Target, a hemerythrin-like domain-containing protein from Penicillium: MSIKNYLNLCLEFCENLETRHKIEETRIFPYLATRMPAFANQDQLIQQHEVIHKGLERFESHVRNCLRGNTDLRWNEIKDILDALGTTLWEHLDDEVKELGAEQTRKYWSKKDMSRIPM

Starting nanobody, numbered sequentially along the chain: DVQLVESGGGLVQAGGSLGLSCAASGTTKGFDYMGWYRQAPGKQREMVATSIVDYPPLYADSAKGRFTISRDNAKNTVYLQMNSLKPEDTAVYYCNYLYETRRFRYELYWGQGTQVTVSS

A model of the two together, with the target as the first chain:
């Protein structure tokens, strides 16, 4: 894989994660909030995503500077950025798994209800 | 700056009706999301109804069949018609508005709230 192809994959990753958060904030979380109190606190949910957005902005900015030739590719810098983002992302995903585990989902939702989640 | 102005709250007897409205100013953009939440004394804020662009309205189970959310995109205004009101509906009602400030980045704006009181 070329360095340019790797950096373009990094940009795709950033866009995909941002798109997921947009769908969660505008559609999935409001749907879950119809029954689940944990999803009614929109300020807190958006703030959790904001921490990830800031990490993604730092990562994307560095990748774009490398692609434009404004800075040399430095693997230690990329690794440091990715390690910090990964820690934040894993904590966020763990919290979502706890709130959306199968037992919690069955408590509030049928299979038919889950097929109606806005995507 | 985006500002939300709520109106329509008040005192009503059980079984009555109220119409709430919330107008957003300070922007010309449409909205992906406008909604109504409420908070009763000593309780957590809860979702009541949500209007999502290109998607049917969402309602909390407690509101289905009694409340209707609608929107006027030209006026950046969301409405909540509340019928068959119960004492349990007594709360401060807040509108909110999720505004896309840049691609994939959102800011959440809240109104200051309007009191709805349903007497038995």
């Amino acid at each position: 894989m070329s360095i340019k192809n790797y950096l373009n994959l990094c940009l795709e990753f950033c866009e995909n994660l941002e798109t997921r958060h947009k769908i969660e904030e505008t559609r999935i979380f409001p749907y879950l909030a119809t029954r689940m109190p944990a999803f009614a606190n929109q300020d807190q949910l958006i703030q959790q995503h904001e921490v990830i957005h800031k990490g993604l902005e730092r990562f994307e900015s560095h990748v774009r500077n490398c692609l434009r030739g404004n800075t040399d590719l430095r693997w230690n810098e990329i690794k440091d950025i990715l390690d910090a983002l990964g820690t934040t992302l894993w904590e966020h995903l763990d919290d979502e798994v706890k709130e959306l585990g199968a037992e919690q989902t069955r408590k509030y939702w049928s299979k038919k209800d889950m097929s109606r989640i806005p995507m | 700056d985006v500002q939300l102005v709520e109106s329509g709250g008040g005192l009503v007897q059980a079984g009555g009706s109220l119409g709430l409205s919330c107008a957003a100013s300070g922007t010309t953009k449409g909205f992906d999301y406008m909604g109504w939440y409420r908070q009763a004394p000593g309780k957590q804020r809860e979702m009541v109804a949500t209007s999502i662009v290109d998607y049917p309205p969402l309602y909390a189970d407690s509101a289905k069949g009694r409340f209707t959310i609608s929107r006027d995109n030209a006026k950046n205004t969301v409405y909540l018609q509340m019928n068959s009101l119960k004492p349990e509906d007594t709360a401060v009602y807040y509108c909110n508005y999720l505004y896309e400030t840049r691609r994939f980045r959102y800011e959440l704006y809240w109104g200051q709230g309007t009191q709805v009181t349903v007497s038995s």

All structures and binding outcomes here are predictions from modelled interfaces, not measurements.

## Variant 1

Binder Y55 contacts target R116 and P118, F104 lies against target E15, E18, T19 and K22, and Y106 against K22 and T26. What does Y55W/F104Y/Y106R do?

Prediction: The modelled interface improves greatly, making this the incumbent. W55 packs against target R27 and P118, Y104 keeps only E18, and R106 forms a salt bridge with E25. Charge pairing and a broader ring may both help.

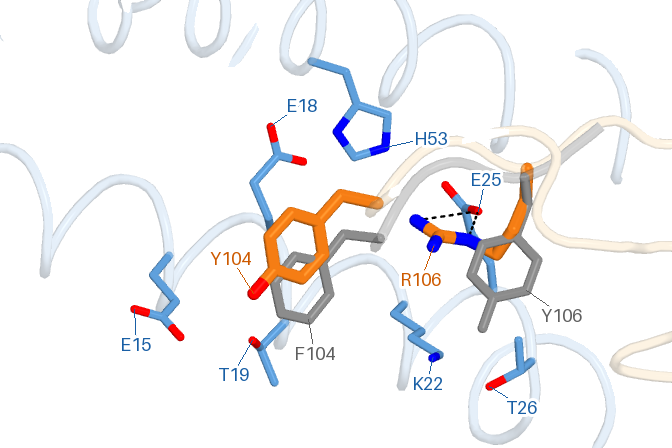
Binder Y106R and F104Y near target E18, K22 and E25, with old side chains gray, new ones orange and target residues blue. These views use one predicted model apiece and draw its polar contacts as dashes; the text follows the consensus of the predictions, so the two can differ.

## Variant 2

In CDR3, L98 rests on target E25 and T26, while R102 pairs with target E57. How does L98T/R102E fare?

Prediction: Predicted affinity decreases. Neither new residue holds a steady contact, probably because threonine is too short and glutamate repels E57.

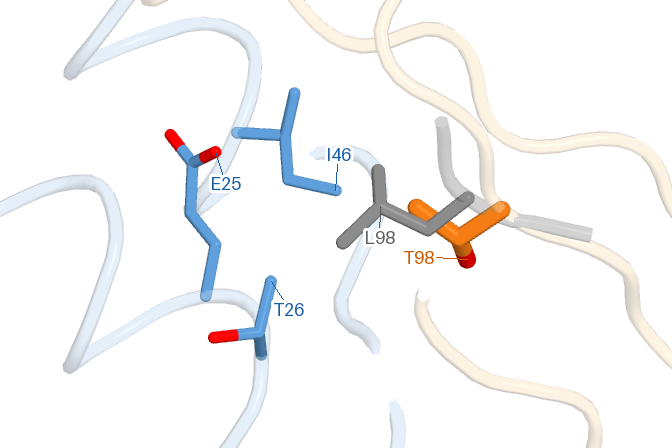
Binder L98T near target E25, T26 and I46.

## Variant 3

Binder E100 pairs with target K22, and L108 packs against target Q42, D43 and I46. What follows from E100N/L108I?

Prediction: A large predicted loss. N100 hydrogen-bonds to target K22 and E25, while I108 retains only I46. The lost charge pair and reduced packing may outweigh the new bonds.

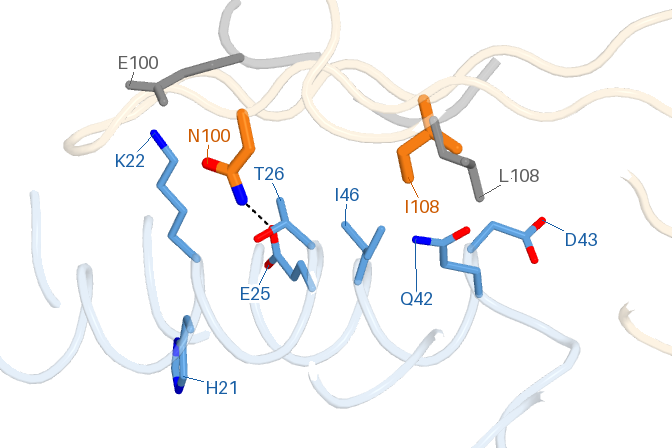
Binder L108I and E100N with target K22, E25, Q42, D43 and I46.

## Variant 4

Binder Y33 touches target T26 and P30 and hydrogen-bonds to Q42. I52 grazes target T26, R27 and P30, and L98 meets E25 and T26. What about Y33W/I52V/L98I?

Prediction: The edits are computed to be highly unfavorable, with no reliable pose. Tryptophan might not reproduce the bond to Q42, but the cause is unresolved.

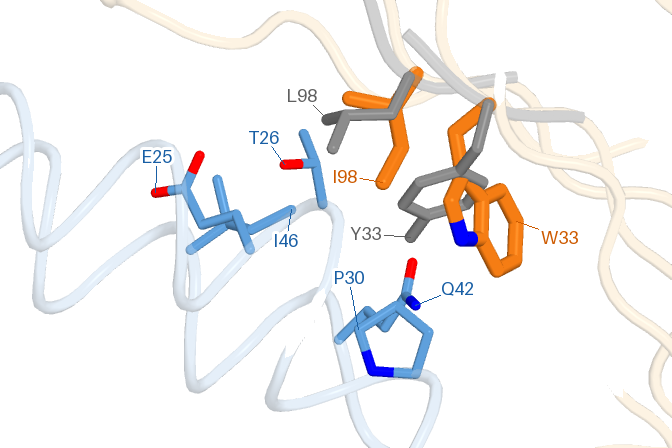
Binder Y33W and L98I near target E25, T26, P30 and Q42.

## Variant 5

Binder L98 sits on target E25 and T26, and Y104 on target E18. How does L98V/Y104L compare?

Prediction: The modelled interface deteriorates sharply, and the binder's placement is uncertain. Both side chains shrink, which could weaken CDR3 packing.

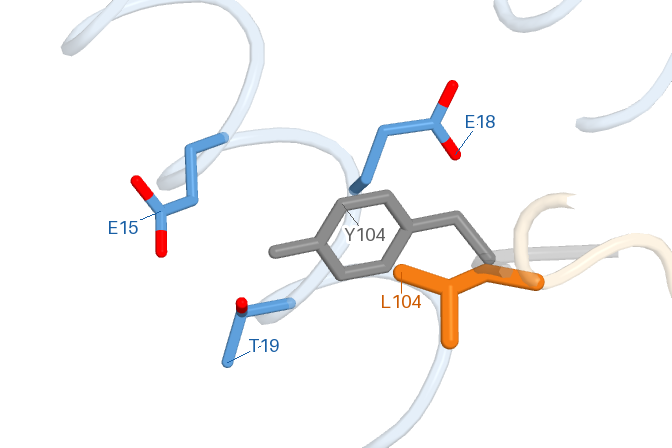
Binder Y104L beside target E15, E18 and T19.

## Variant 6

In CDR2, I52 brushes target T26, R27 and P30, and W55 covers R27 and P118. What does I52M/W55E bring?

Prediction: Predicted affinity decreases steeply, and no dependable pose emerges. Glutamate could in principle pair with R27, but may be a poor substitute for a broad ring.

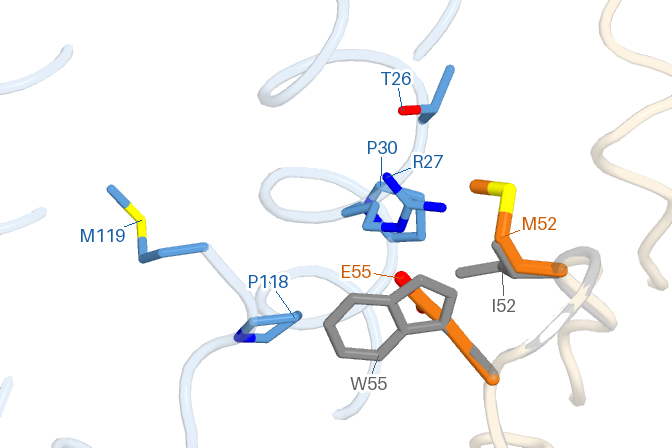
Binder W55E and I52M, laid onto the earlier design's pose, near target R27, P30 and P118.

## Variant 7

Binder L98 contacts target E25 and T26, and Y104 contacts target E18. What is the effect of L98G/Y104F?

Prediction: It is predicted to be strongly deleterious, leaving the pose unresolved. Glycine removes a side chain and may loosen the loop, though the lost hydroxyl at 104 could also matter.

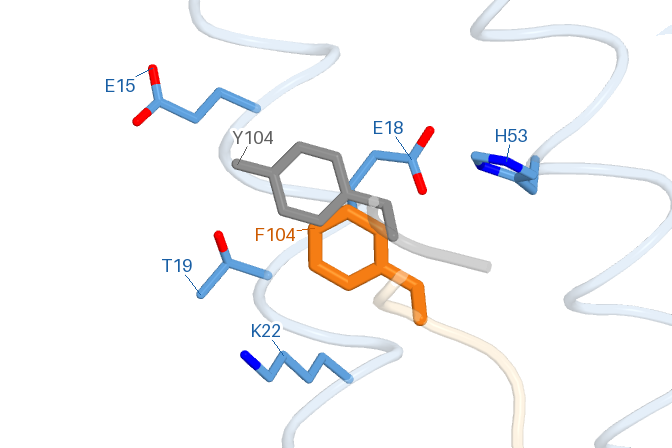
Binder Y104F near target E15, E18 and K22.

## Variant 8

Binder Y104 packs against target E18, while R105 pairs with target E50 and E57 and touches H53. What happens with Y104H/R105N?

Prediction: The change is predicted to be neutral, so the incumbent stays. H104 hydrogen-bonds to target E15 and meets E18 and H53, perhaps compensating for N105, which only skims E50 and H53.

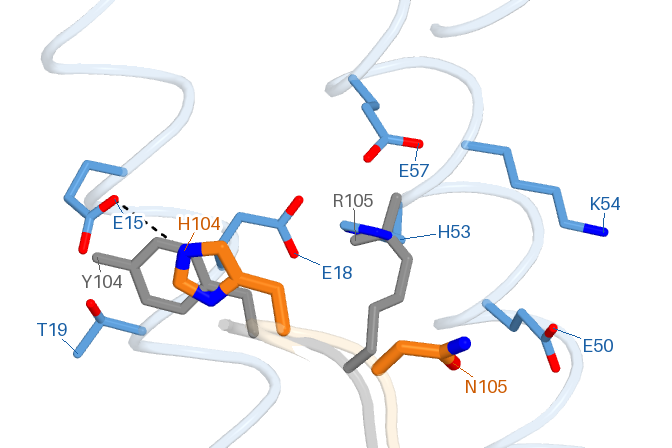
Binder Y104H and R105N with target E15, E18, E50 and H53.

## Variant 9

Binder Y33 contacts target T26, P30 and Q42, whereas Y59 hardly reaches target T34. How does Y33D/Y59M fare?

Prediction: A large predicted loss, without a trustworthy pose. Aspartate may be too short for Q42 and unwelcome near the acidic E25.

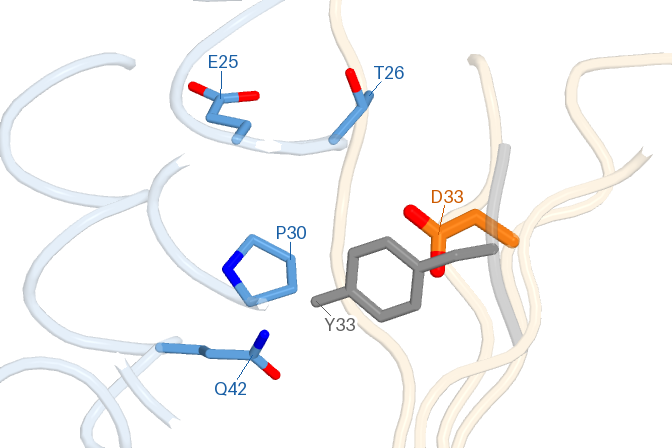
Binder Y33D, laid onto the earlier design's pose, near target E25, T26, P30 and Q42.

## Variant 10

Binder W55 lies on target R27 and P118, R103 pairs with target E15, and R106 touches K22 and pairs with E25. What does W55D/R103H/R106Y do?

Prediction: The modelled interface deteriorates greatly, with no settled pose. Giving up aromatic packing and positive charge together is a plausible cause.

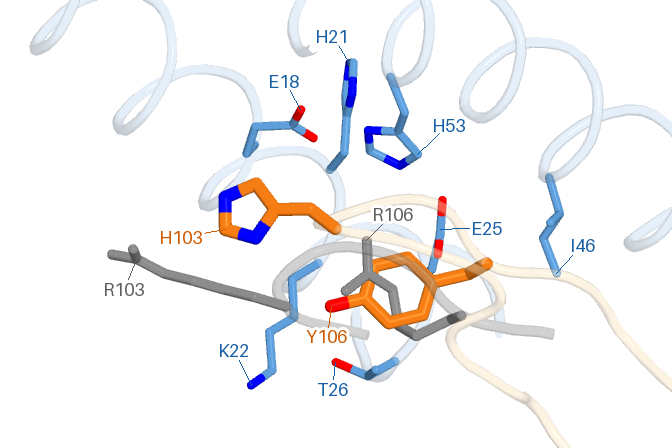
Binder R106Y and R103H, laid onto the earlier design's pose, near target E18, K22 and E25.

## Variant 11

In CDR1, D32 touches target T26, and Y33 contacts T26, P30 and Q42. What comes of D32L/Y33R?

Prediction: Predicted affinity increases, and this becomes the incumbent. L32 packs against target K22. R33 preserves the tyrosine's contacts and adds a hydrogen bond to the E25 backbone. A more positive loop probably suits this acidic neighborhood.

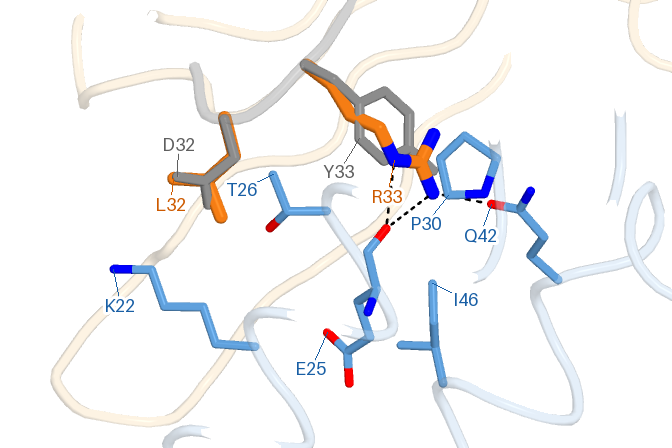
Binder Y33R and D32L with target K22, E25, T26, P30 and Q42.

## Variant 12

Binder L32 rests on target K22, and Y104 now touches target E18 and H53. How does L32K/Y104Q compare?

Prediction: Predicted affinity is about unchanged, and the incumbent stands. K32 sits near the like-charged K22, and Q104 has no stable contact. A new salt bridge from binder R105 to target E18 may compensate.

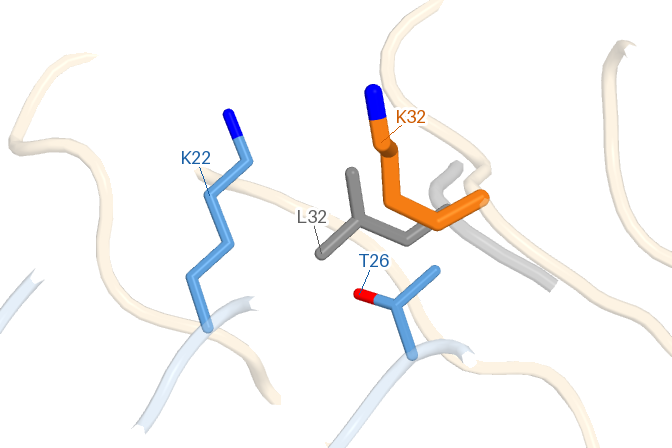
Binder L32K beside target K22 and T26.

## Variant 13

Binder I52 touches target R27, L98 touches target E25, and R103 lies near the target's like-charged R64. What about I52L/L98Y/R103G?

Prediction: The set is computed to be unfavorable. Y98 hydrogen-bonds to target E25 and packs against T26 and I46, but L52 and G103 make only glancing contact. Binder W55 loses R27 and Y104 loses E18, which may outweigh the added packing.

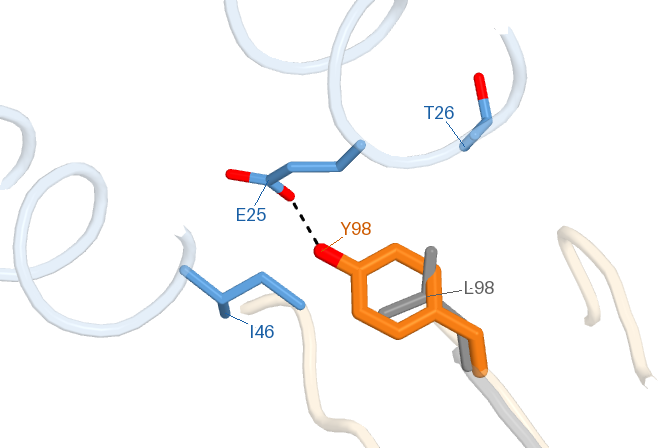
Binder L98Y with target E25, T26 and I46.

## Variant 14

Binder L98 packs against target E25, and R105 forms a salt bridge with target E50. What follows from L98F/R105H?

Prediction: The pair is predicted to be beneficial and becomes the incumbent. F98 spans target E25 and I46, and H105 hydrogen-bonds to E50. Binder R102 and R103 gain salt bridges to target E57 and E15, so the benefit may be spread across CDR3.

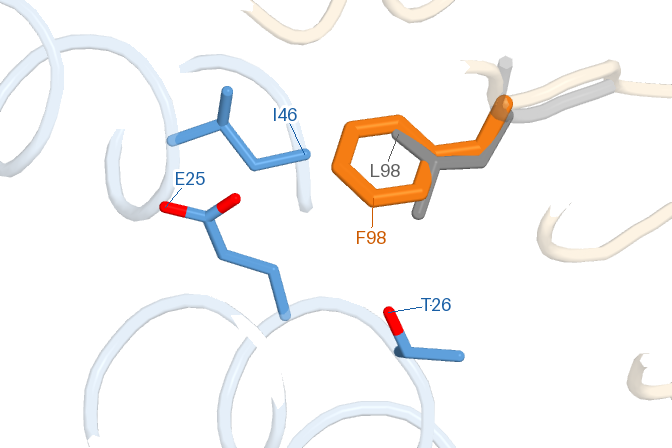
Binder L98F with target E25, T26 and I46.

## Variant 15

Binder L32 touches target K22, and L58 touches P30 and Y31. Y104 now lies against target E18, H53, L56, E57 and E60, hydrogen-bonding to E60. What does L32F/L58V/Y104R do?

Prediction: The modelled interface deteriorates. F32 keeps K22, and V58 trades Y31 for T34. R104 pairs with target E15 and E60 but packs against only E18, suggesting that charge does not replace the ring's fit.

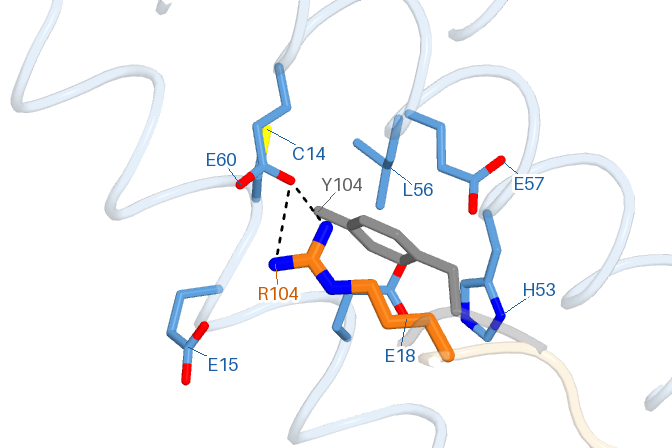
Binder Y104R among target E15, E18, H53, L56 and E60.

## Variant 16

Binder R33 hydrogen-bonds to target E25 and Q42 and packs against T26 and P30. F98 bridges target E25 and I46. How does R33T/F98I fare?

Prediction: A predicted loss. T33 retains only T26 and I98 only I46, so both may lack the necessary reach.

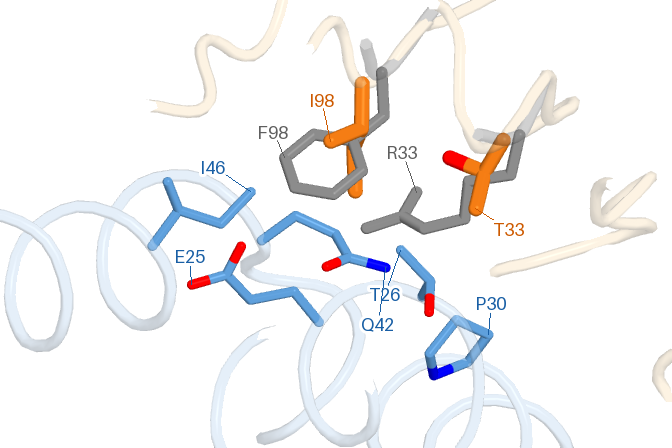
Binder R33T and F98I with target E25, T26, Q42 and I46.

## Variant 17

Binder I52 packs against target R27, and R103 pairs with target E15 and E60. What happens with I52R/R103Q?

Prediction: Predicted affinity decreases. R52 only grazes target T26 and R27, and Q103 finds no lasting partner. The lost salt bridges probably contribute, as may positive charge beside R27.

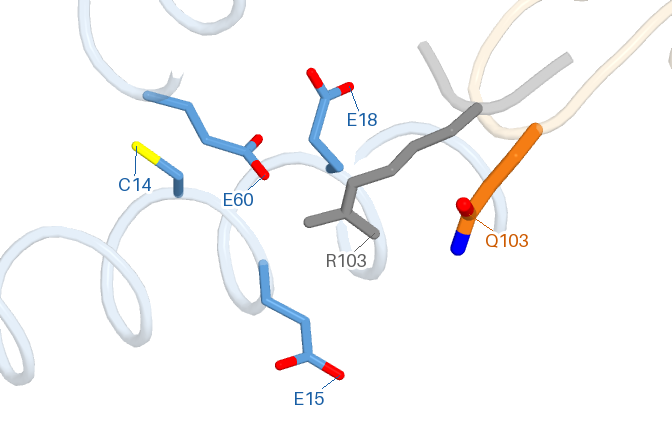
Binder R103Q near target E15, E18 and E60.

## Variant 18

Binder R33 contacts target E25, T26, P30 and Q42. W55 covers target R27 and P118, and L58 covers P30 and Y31. What is the effect of R33Q/W55E/L58E?

Prediction: The combination is computed to be very unfavorable, and no credible pose results. Acids may be poorly tolerated against these prolines and the tyrosine.

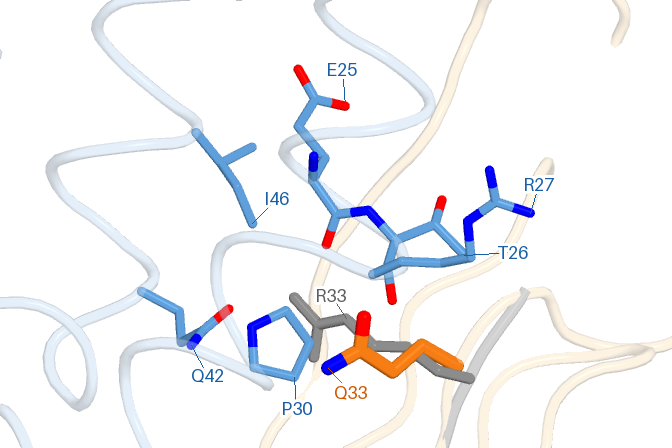
Binder R33Q, laid onto the earlier design's pose, near target E25, T26, P30 and Q42.

## Variant 19

Binder Y104 spans target E18, H53, L56, E57 and E60, while L108 contacts target Q42, D43 and I46. What does Y104N/L108T bring?

Prediction: The edits are predicted to be deleterious. N104 packs against just E18 and H53, and T108 scarcely meets D43. Smaller polar side chains probably leave these surfaces underfilled.

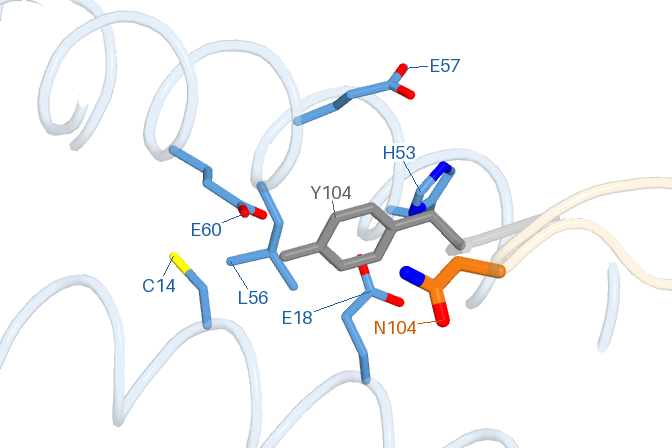
Binder Y104N with target E18, H53, L56 and E60.

## What the predictions favor

The best design is variant 14, carrying D32L/Y33R/Y55W/L98F/F104Y/R105H/Y106R. It is predicted to bind far better than the start, with moderate confidence in the modelled interface.

Its sequence: DVQLVESGGGLVQAGGSLGLSCAASGTTKGFLRMGWYRQAPGKQREMVATSIVDWPPLYADSAKGRFTISRDNAKNTVYLQMNSLKPEDTAVYYCNYFYETRRYHRELYWGQGTQVTVSS

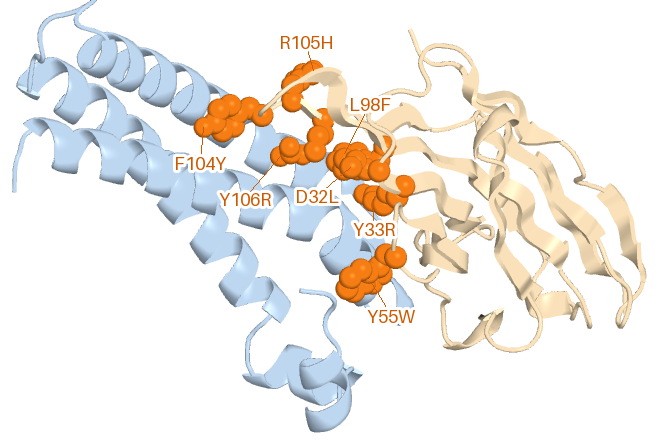
The whole final complex, with the target pale blue, the binder pale orange and side chains that differ from the start as orange spheres.

Every variant combines edits, so individual preferences are inferences. The predictions favor a CDR3 whose charges complement the target's helices. Binder R102 meets target E57, R103 meets E15 and E60, R106 meets E18 and E25, and the acidic E100 meets K22. Binder 105 faces target E50 and need not be arginine, as histidine supplies a hydrogen bond.

Packing comes from large side chains: binder F98 on target E25 and I46, Y104 between E18 and the H53 to E60 stretch, L108 on Q42, D43 and I46, W55 on R27 and P118, and L58 on P30 and Y31. Binder 33 favors a long hydrogen-bond donor, such as arginine, that reaches target Q42. The unedited framework residues Y37 and W110 bond to target Q42 and D43.

The predictions argue against acids at binder 33, 55, 58 and 102, small or beta-branched residues at 98 and 108, and removing the charge pairs at 100, 103 and 106.